Q: How can a small protein cover a greasy patch while also satisfying the hydroxyls and charges around it? That is the problem posed by this site on a MarR family DNA-binding transcriptional regulator from Thermotogae.

The target sequence is: MVDNFEFSSTFLLFSDIERLKFQILKSEMDKYKIHPGQIPILFIVKKNPGISQKDLAEKVMLSTSTVAIMLRRMEKSGFVKKIQDENDRRFYHVYLTEKALKIVEKIFKKLKEFERQSFENFTNEEMELLERLLKKILLNLEAMKDEKHF

The starting minibinder, 67 residues long, is: SSLFTEEELIQRIADETRYMQYYDGKYLAALKDGNVSDELKEALLFTDQNALWYIFKLFLQLDEVRS

Backbone model:
């Protein structure tokens, strides 16, 4: 630590909470060998079995090239299957594997349990106050980003 | 309870999408550049994946507000 450089206890506590949250969630994702960014794709394909690769790229608002790369990796990992269209060979339909369906369910359950345990013993009043205070921090940071005060 | 109104969530999703698409443009450029390392290409894709994860959570909040 740099001499004469101190942060408030509240600022440091926020950092400790973020670090612990990251460590716990990373440990859960590593068990399933999944990247968090793959979860949105799994969710969309679960809701839209056979969605075209093009329509999937539109839904996630990334380029078709980026989505194609992500899907190729997910196919290698056993999460998705790509089936070429019978009438247009440039067109692929995307499906989840059984492995991916089970993993999506388990991950959602783990995320909900993590949320529940993180706020165990909070009253409704404490949760409402915490949300208001966190929103103030968020809005201050957004104002800094928009105003170029750096 | 919802952190933001529906209108606020729509605006936040739009703003984060522009941020993600800007860096996706950098990833696509890196894919075409023979001088960019595989490590840098991976970092750019990782940035896209993290932004998508955040936007997905915003959509979950939006669905909650609309229900």
């Amino acid at each position: 630590m740099v001499d004469n450089f101190e942060f408030s206890s509240t600022f440091l506590l926020f950092s400790d909470i973020e670090r612990l949250k990251f460590q716990i969630l990373k440990s859960e994702m590593d068990k399933y060998k999944i990247h968090p960014g793959q979860i949105p794709i799994l969710f969309i394909v679960k809701k839209n079995p056979g969605i075209s690769q093009k329509d999937l790229a539109e839904k996630v608002m990334l380029s078709t090239s980026t989505v194609a790369i992500m899907l190729r990796r997910m196919e290698k990992s056993g999460f998705v299957k790509k089936i070429q269209d019978e009438n247009d060979r440039r067109f692929y339909h995307v499906y989840l594997t059984e492995k991916a369906l089970k993993i999506v369910e388990k991950i959602f359950k783990k995320l909900k349990e993590f949320e529940r345990q993180s706020f165990e013993n909070f009253t409704n009043e404490e949760m409402e106050l915490l949300e208001r205070l966190l929103k103030k921090i968020l809005l201050n940071l957004e104002a800094m980003k928009d105003e170029k005060h750096f | 309870s919802s952190l933001f109104t529906e209108e606020e969530l729509i605006q936040r999703i739009a703003d984060e999408t522009r941020y993600m698409q800007y860096y996706d443009g950098k990833y696509l450029a890196a894919l075409k550049d023979g001088n960019v390392s595989d490590e840098l290409k991976e970092a750019l894709l990782f940035t896209d994946q993290n932004a998508l994860w955040y936007i997905f959570k915003l959509f979950l909040q939006l669905d909650e507000v609309r229900s």

A: It lays two helices across the site. Every structure and binding effect discussed here is computed, not measured. Each round mutates the parent sequence, meaning the best binder so far.

Q: Round one combines Asn50→Gln, Leu52→Gln and Phe59→Tyr in the binder's second helix. Asn50 grazes target His35, Leu52 rests against target Pro40 and Val60, and Phe59 against target Met61. What happens?

A: The trio is predicted to weaken binding greatly, and no reliable placement emerges. Putting a polar amide into Leu52's nonpolar surroundings is a plausible cause, though the effects cannot be separated.

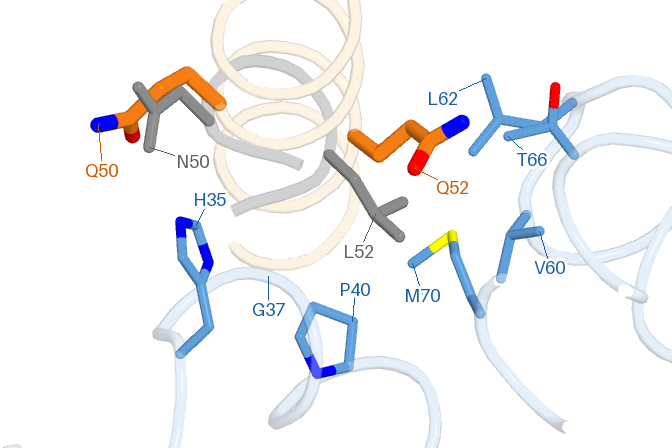
Leu52→Gln and Asn50→Gln are overlaid on the parent's pose near target His35, Pro40 and Val60, with old side chains gray, new ones orange and target residues blue. Here and below, any dashes link polar atoms that lie close in one sampled model; the text counts only contacts that most of the models share.

Q: Binder Phe46, in the same helix, leans on target His35. What about Phe46→Asp?

A: This variant is expected to be a much weaker binder, with its position uncertain. In this parent sequence, a carboxylate apparently cannot make up for the lost ring contact.

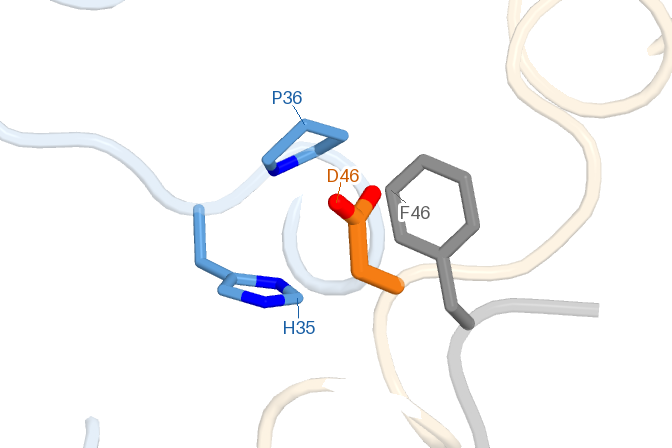
Phe46→Asp is shown beside target His35 and Pro36.

Q: Next come Leu45→Ile and Asp48→Gly. Leu45 skims target Thr66, Ile69, Met70 and Arg73, while Asp48 sits against target Leu62.

A: Together they are predicted to destabilize the complex severely, leaving no dependable contacts to read. Glycine removes a side chain and tends to loosen helices, but isoleucine may contribute too.

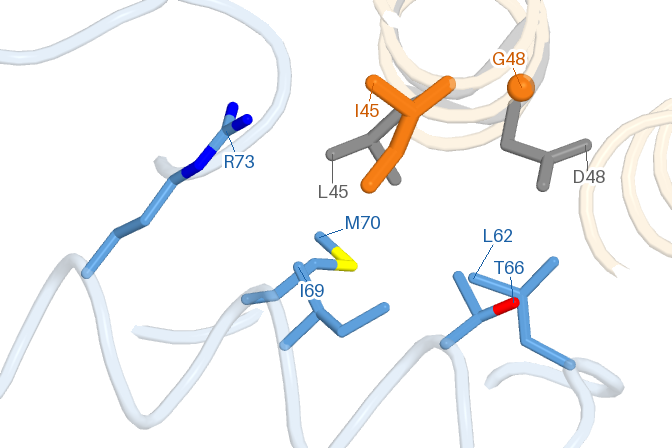
Leu45→Ile and Asp48→Gly appear with target Leu62, Thr66 and Met70.

Q: And Arg12→Gly, Thr17→Tyr and Phe56→Val? In the first helix, Arg12 forms a salt bridge with target Glu142 and Thr17 touches target Met61. In the second, Phe56 meets target Pro40, Phe43 and Phe108.

A: Binding is predicted to weaken sharply, and the binder finds no clear seat. Losing a charge pair, enlarging a small contact residue and shrinking an aromatic one could each be costly.

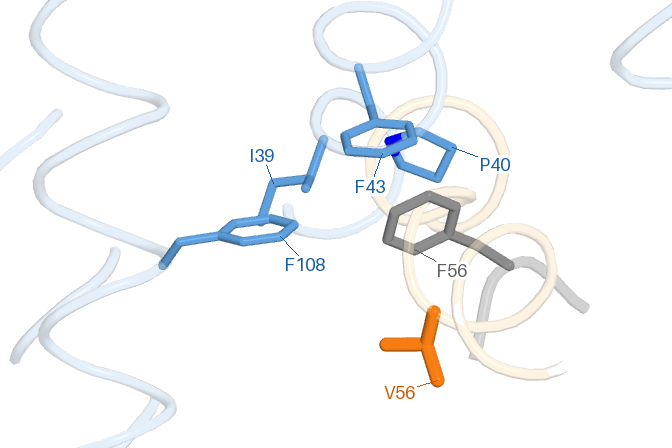
Phe56→Val is overlaid on the parent's pose by target Pro40, Phe43 and Phe108.

Q: What about Leu3→Met, Gln49→Met and Trp53→Phe? Leu3, in the binder's opening loop, touches target Lys135 and hydrogen-bonds to it through the backbone. Gln49 lies against target His35 and Gly37, and Trp53 against target Pro36, Ile39, Pro40 and Leu111.

A: A weaker binder is expected. Its arrangement is too uncertain for the contacts to show which mutation is responsible.

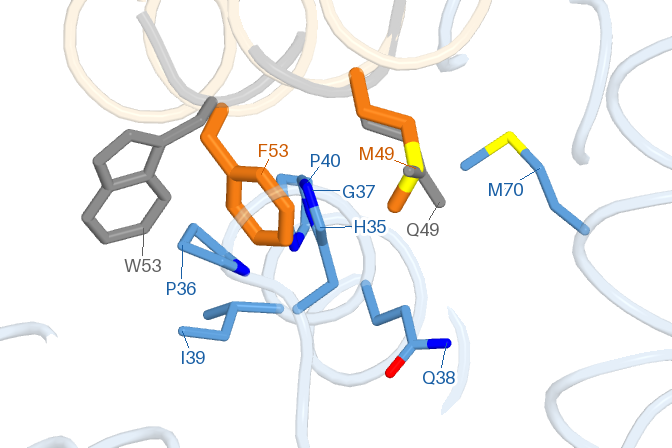
Gln49→Met and Trp53→Phe are superimposed on the parent's pose near target His35, Pro36 and Pro40.

Q: Suppose Asp48→Ala, beside target Leu62, comes with Phe56→Ser, beside target Pro40, Phe43 and Phe108?

A: That pair is predicted to destabilize the complex greatly, with no trustworthy pose. Small, polar serine probably leaves the target's aromatic patch uncovered, although alanine's share is unknown.

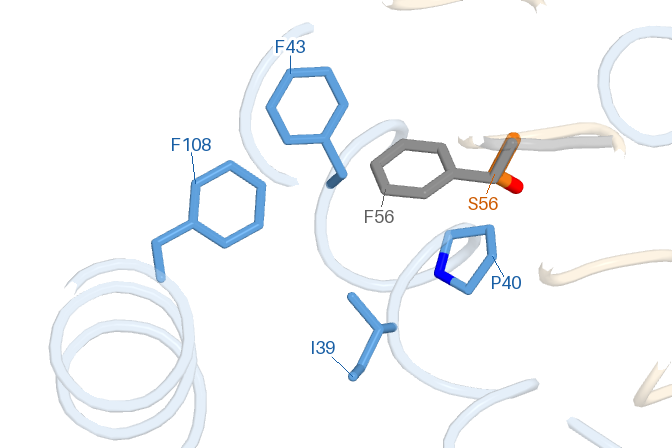
Phe56→Ser is laid onto the parent's pose facing target Pro40, Phe43 and Phe108.

Q: How does Asp48→Val fare alone, at that same contact with target Leu62?

A: It is predicted to strengthen binding greatly, and the variant becomes the parent sequence. Val48 still touches Leu62, while binder Leu3 gains contact with target Glu131 and binder Arg12 with target Leu138. Burying a carboxylate against leucine strips away its water with little in return. Valine likely avoids that cost while supplying a nonpolar surface of similar size.

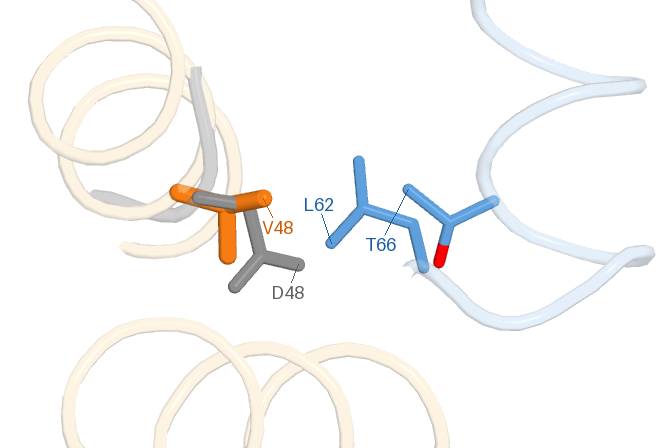
Asp48→Val is shown with target Leu62 and Thr66.

Q: The next round pairs Phe4→Gln with Trp53→Tyr. Loop residue Phe4 rests on target Lys135 and Leu138, and Trp53 covers target Pro36, Ile39, Pro40 and Leu111.

A: The result is expected to be a far weaker binder. Gln4 hardly reaches its partners, and binder Leu3 stops nestling against Lys135. Tyr53 keeps Pro36 and Leu111 and adds target Leu25, but loses Ile39 and Pro40. Nonpolar coverage seems to suffer in both places.

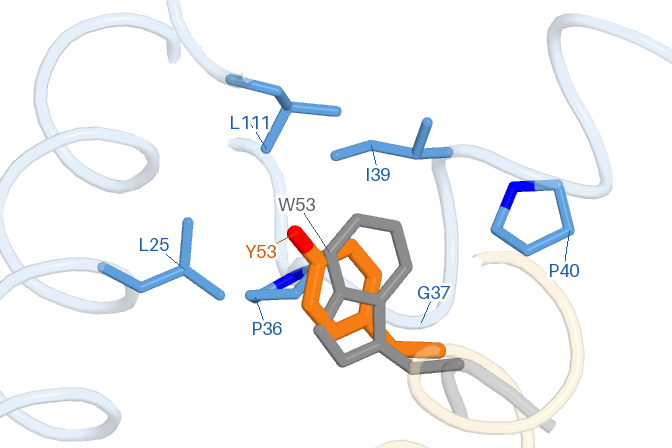
Trp53→Tyr appears among target Leu25, Pro36, Ile39, Pro40 and Leu111.

Q: What of Leu3→Val with Phe59→Lys? Leu3 contacts target Glu131 and Lys135, and Phe59 contacts target Met61.

A: They are predicted to stabilize the complex, and both are carried forward. Val3 keeps the same contacts, including the backbone hydrogen bond. The binder's new Lys59 leaves Met61 and only brushes the target's own Lys59. These contacts do not explain the gain.

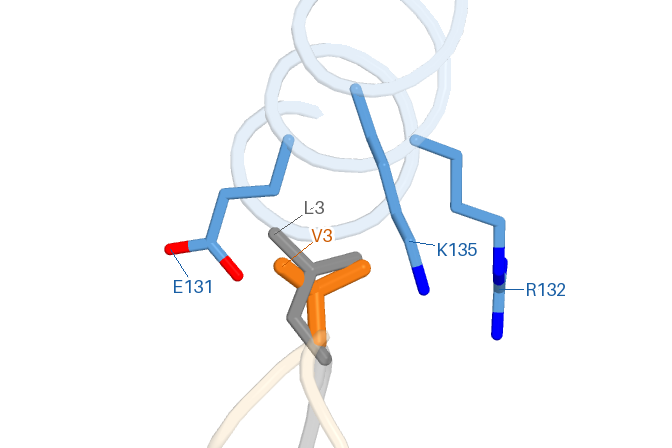
Leu3→Val is shown near target Glu131, Arg132 and Lys135.

Q: Binder Asp24, in the first helix, touches target Leu62 and hydrogen-bonds to target Ser63 and Thr66, including the serine's backbone. What does Asp24→Leu do?

A: It is predicted to weaken binding drastically, and no convincing complex forms. Leucine's side chain cannot accept hydrogen bonds, which suggests that this aspartate earns its place through its polar partners.

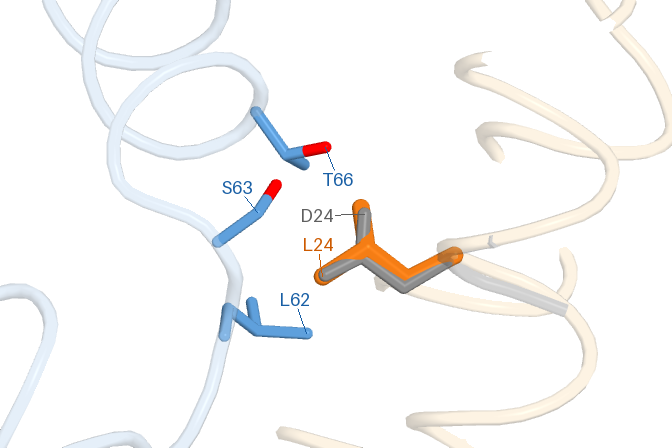
Asp24→Leu is overlaid on the parent's pose at target Leu62, Ser63 and Thr66.

Q: And Leu45→Met, where the leucine only skims target Thr66, Met70 and Arg73?

A: Predicted binding is essentially unchanged, so the parent sequence stays. Met45 settles against Thr66 and Met70, but binder Tyr27 loses Thr66 and binder Gln49 loses Met70. The gains and losses may simply cancel.

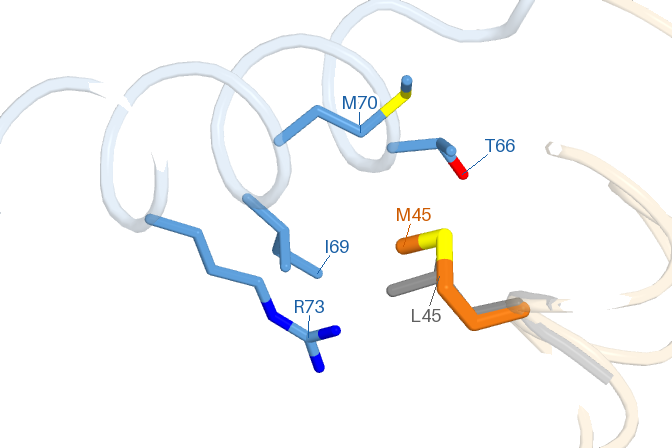
Leu45→Met appears with target Thr66, Ile69, Met70 and Arg73.

Q: Now take Phe4→Gln, Leu45→Glu and Phe56→Pro. Phe4 meets target Lys135 and Leu138, Leu45 lightly touches target Thr66, Met70 and Arg73, and Phe56 meets target Pro40, Phe43 and Phe108.

A: The complex is predicted to be strongly destabilized, with its geometry unresolved. Two aromatic contacts are removed, a charge is added and proline can disrupt the helix, so several causes are possible.

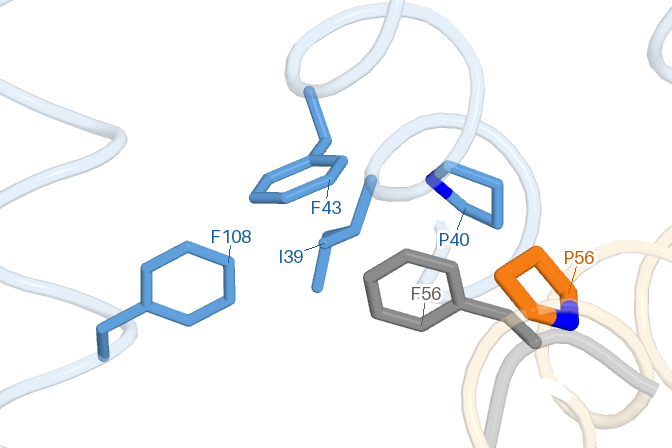
Phe56→Pro is superimposed on the parent's pose near target Pro40, Phe43 and Phe108.

Q: Binder Glu8 and Glu42, one on each helix, form salt bridges with target Lys135 and Arg73 respectively. What follows from Glu8→Arg and Glu42→Leu?

A: They are predicted to weaken binding. Arg8 pairs with target Glu142 and touches target Leu139, Leu42 scarcely reaches Arg73, and binder Phe4 loses Lys135. Binder Leu45 gains Arg73 and binder Gln49 hydrogen-bonds to target His35, but the new contacts apparently do not repay the original bridges.

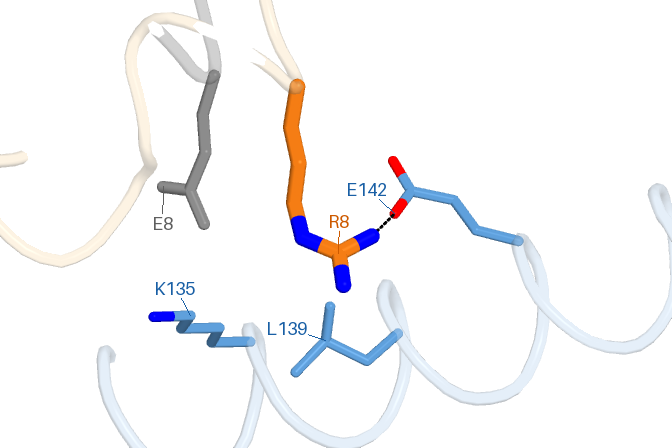
Glu8→Arg is shown with target Lys135, Leu139 and Glu142.

Q: What does Trp53→Phe do by itself, at the patch of target Pro36, Ile39, Pro40 and Leu111?

A: An about equally strong binder is expected, and Trp53 stays. Phe53 loses Leu111 but holds the rest, and binder Phe56 picks up Ile39. A smaller nonpolar ring seems sufficient here.

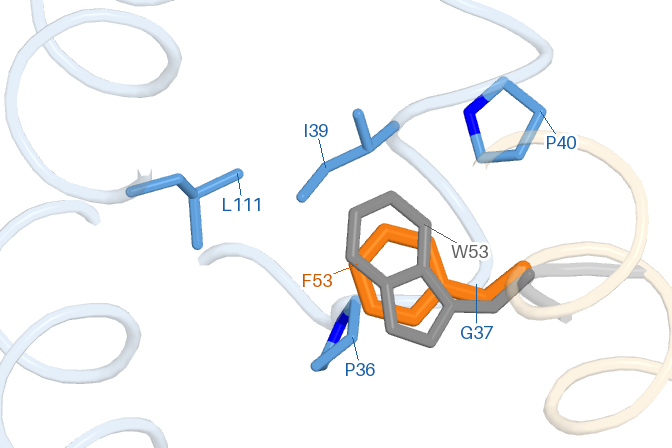
Trp53→Phe appears beside target Pro36, Ile39, Pro40 and Leu111.

Q: Binder Leu28, in the first helix, grazes target Ser63, Ser65 and Thr66. How about Leu28→Glu?

A: The predicted stability of the complex hardly moves, and the parent sequence is kept. Glu28 lies against Ser63 and hydrogen-bonds to Ser65. Binder Leu31 gains target Ile69, while binder Val3 loses target Glu131. The new hydrogen bond may do little more than replace one with water.

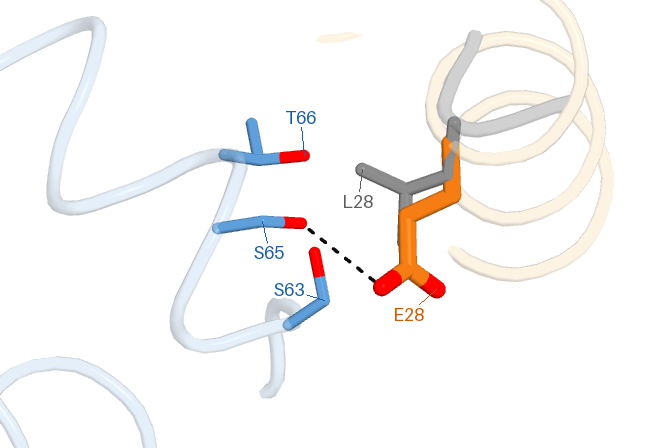
Leu28→Glu is shown facing target Ser63, Ser65 and Thr66.

Q: And Glu42→Phe with Leu52→Phe? Glu42 pairs with target Arg73, and Leu52 fits against target Pro40 and Val60.

A: Binding is predicted to weaken greatly, with no well-defined pose. Phenylalanine cannot keep the salt bridge, and a rigid ring may crowd the space that leucine fills. Either could be responsible.

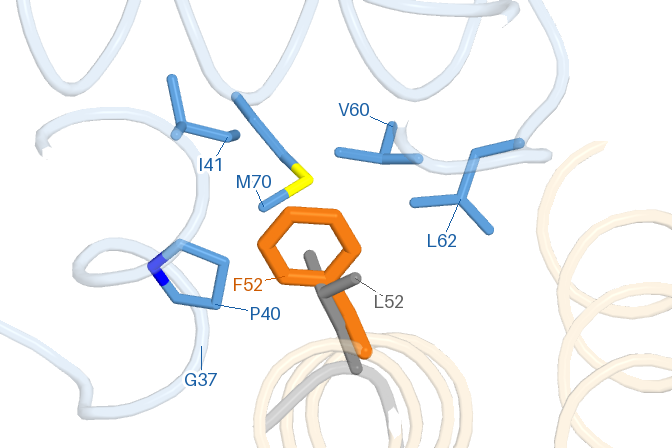
Leu52→Phe is laid onto the parent's pose among target Pro40, Val60, Leu62 and Met70.

Q: What about Tyr19→Arg, Leu28→Glu and Phe46→Asp together? Tyr19, in the first helix, has no lasting target contact. Leu28 skims target Ser63, Ser65 and Thr66, and Phe46 leans on target His35.

A: This combination is predicted to strengthen binding and becomes the parent sequence. Arg19 has no steady partner, Glu28 again touches Ser63 and bonds to Ser65, and binder Leu31 gains target Ile69. Asp46 hydrogen-bonds to His35. Alone, Glu28 is neutral, and Asp46 is very harmful in the starting design, so context evidently matters. Perhaps an interface containing Val48 holds Asp46 where it can bond, but no single mutation can take the credit.

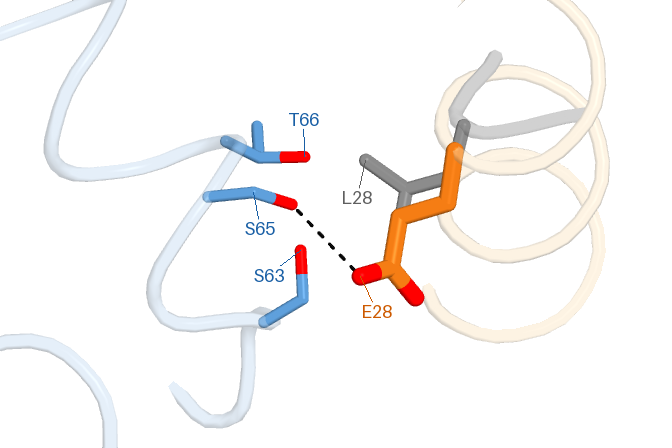
Leu28→Glu appears alongside target Ser63, Ser65 and Thr66.

Q: How do Val3→Gln and Asp24→Phe fare? Val3 contacts target Glu131 and Lys135, while Asp24 touches target Leu62 and bonds to target Ser63 and Thr66.

A: A far weaker binder is expected, and it cannot be placed reliably. As with leucine at position 24, losing the aspartate's hydrogen bonds is the likely problem, though Gln3 may add to it.

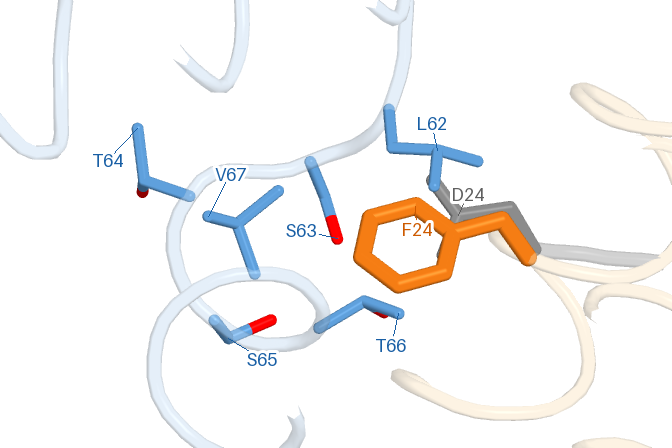
Asp24→Phe is overlaid on the parent's pose near target Leu62, Ser63 and Thr66.

Q: Which design comes out best overall?

A: The one carrying Leu3→Val, Tyr19→Arg, Leu28→Glu, Phe46→Asp, Asp48→Val and Phe59→Lys. It is expected to be a much stronger binder than the start, and its interface is modelled with confidence.

Its sequence is: SSVFTEEELIQRIADETRRMQYYDGKYEAALKDGNVSDELKEALLDTVQNALWYIFKLKLQLDEVRS

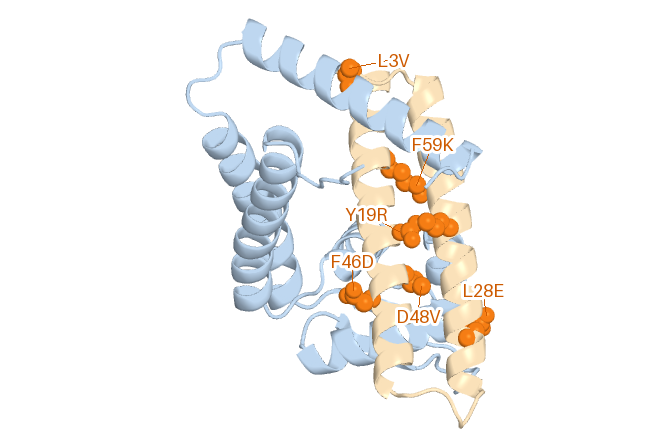
The whole final complex is shown with the target pale blue, the binder pale orange and side chains that differ from the start as orange spheres.

Q: So what does this target want from a binder?

A: The predictions favor a nonpolar face on the binder's second helix: valine at 48 against target Leu62, leucine at 52 against target Pro40 and Val60, tryptophan or phenylalanine at 53 over target Pro36 and Ile39, and phenylalanine at 56 by target Phe43 and Phe108. On the first helix, they favor aspartate at 24, accepting hydrogen bonds from target Ser63 and Thr66.

Around that core, they favor keeping binder Phe4 on target Leu138, and the salt bridges from binder Glu8, Arg12 and Glu42 to target Lys135, Glu142 and Arg73. Support for these, and for positions 52 and 56, comes only from combined mutations.

They disfavor a carboxylate at 48, a greasy side chain at 24, and probably small or helix-breaking residues at 56. Positions 24 and 48 both touch target Leu62, yet aspartate is favored only at the one where the target also offers hydrogen bonds.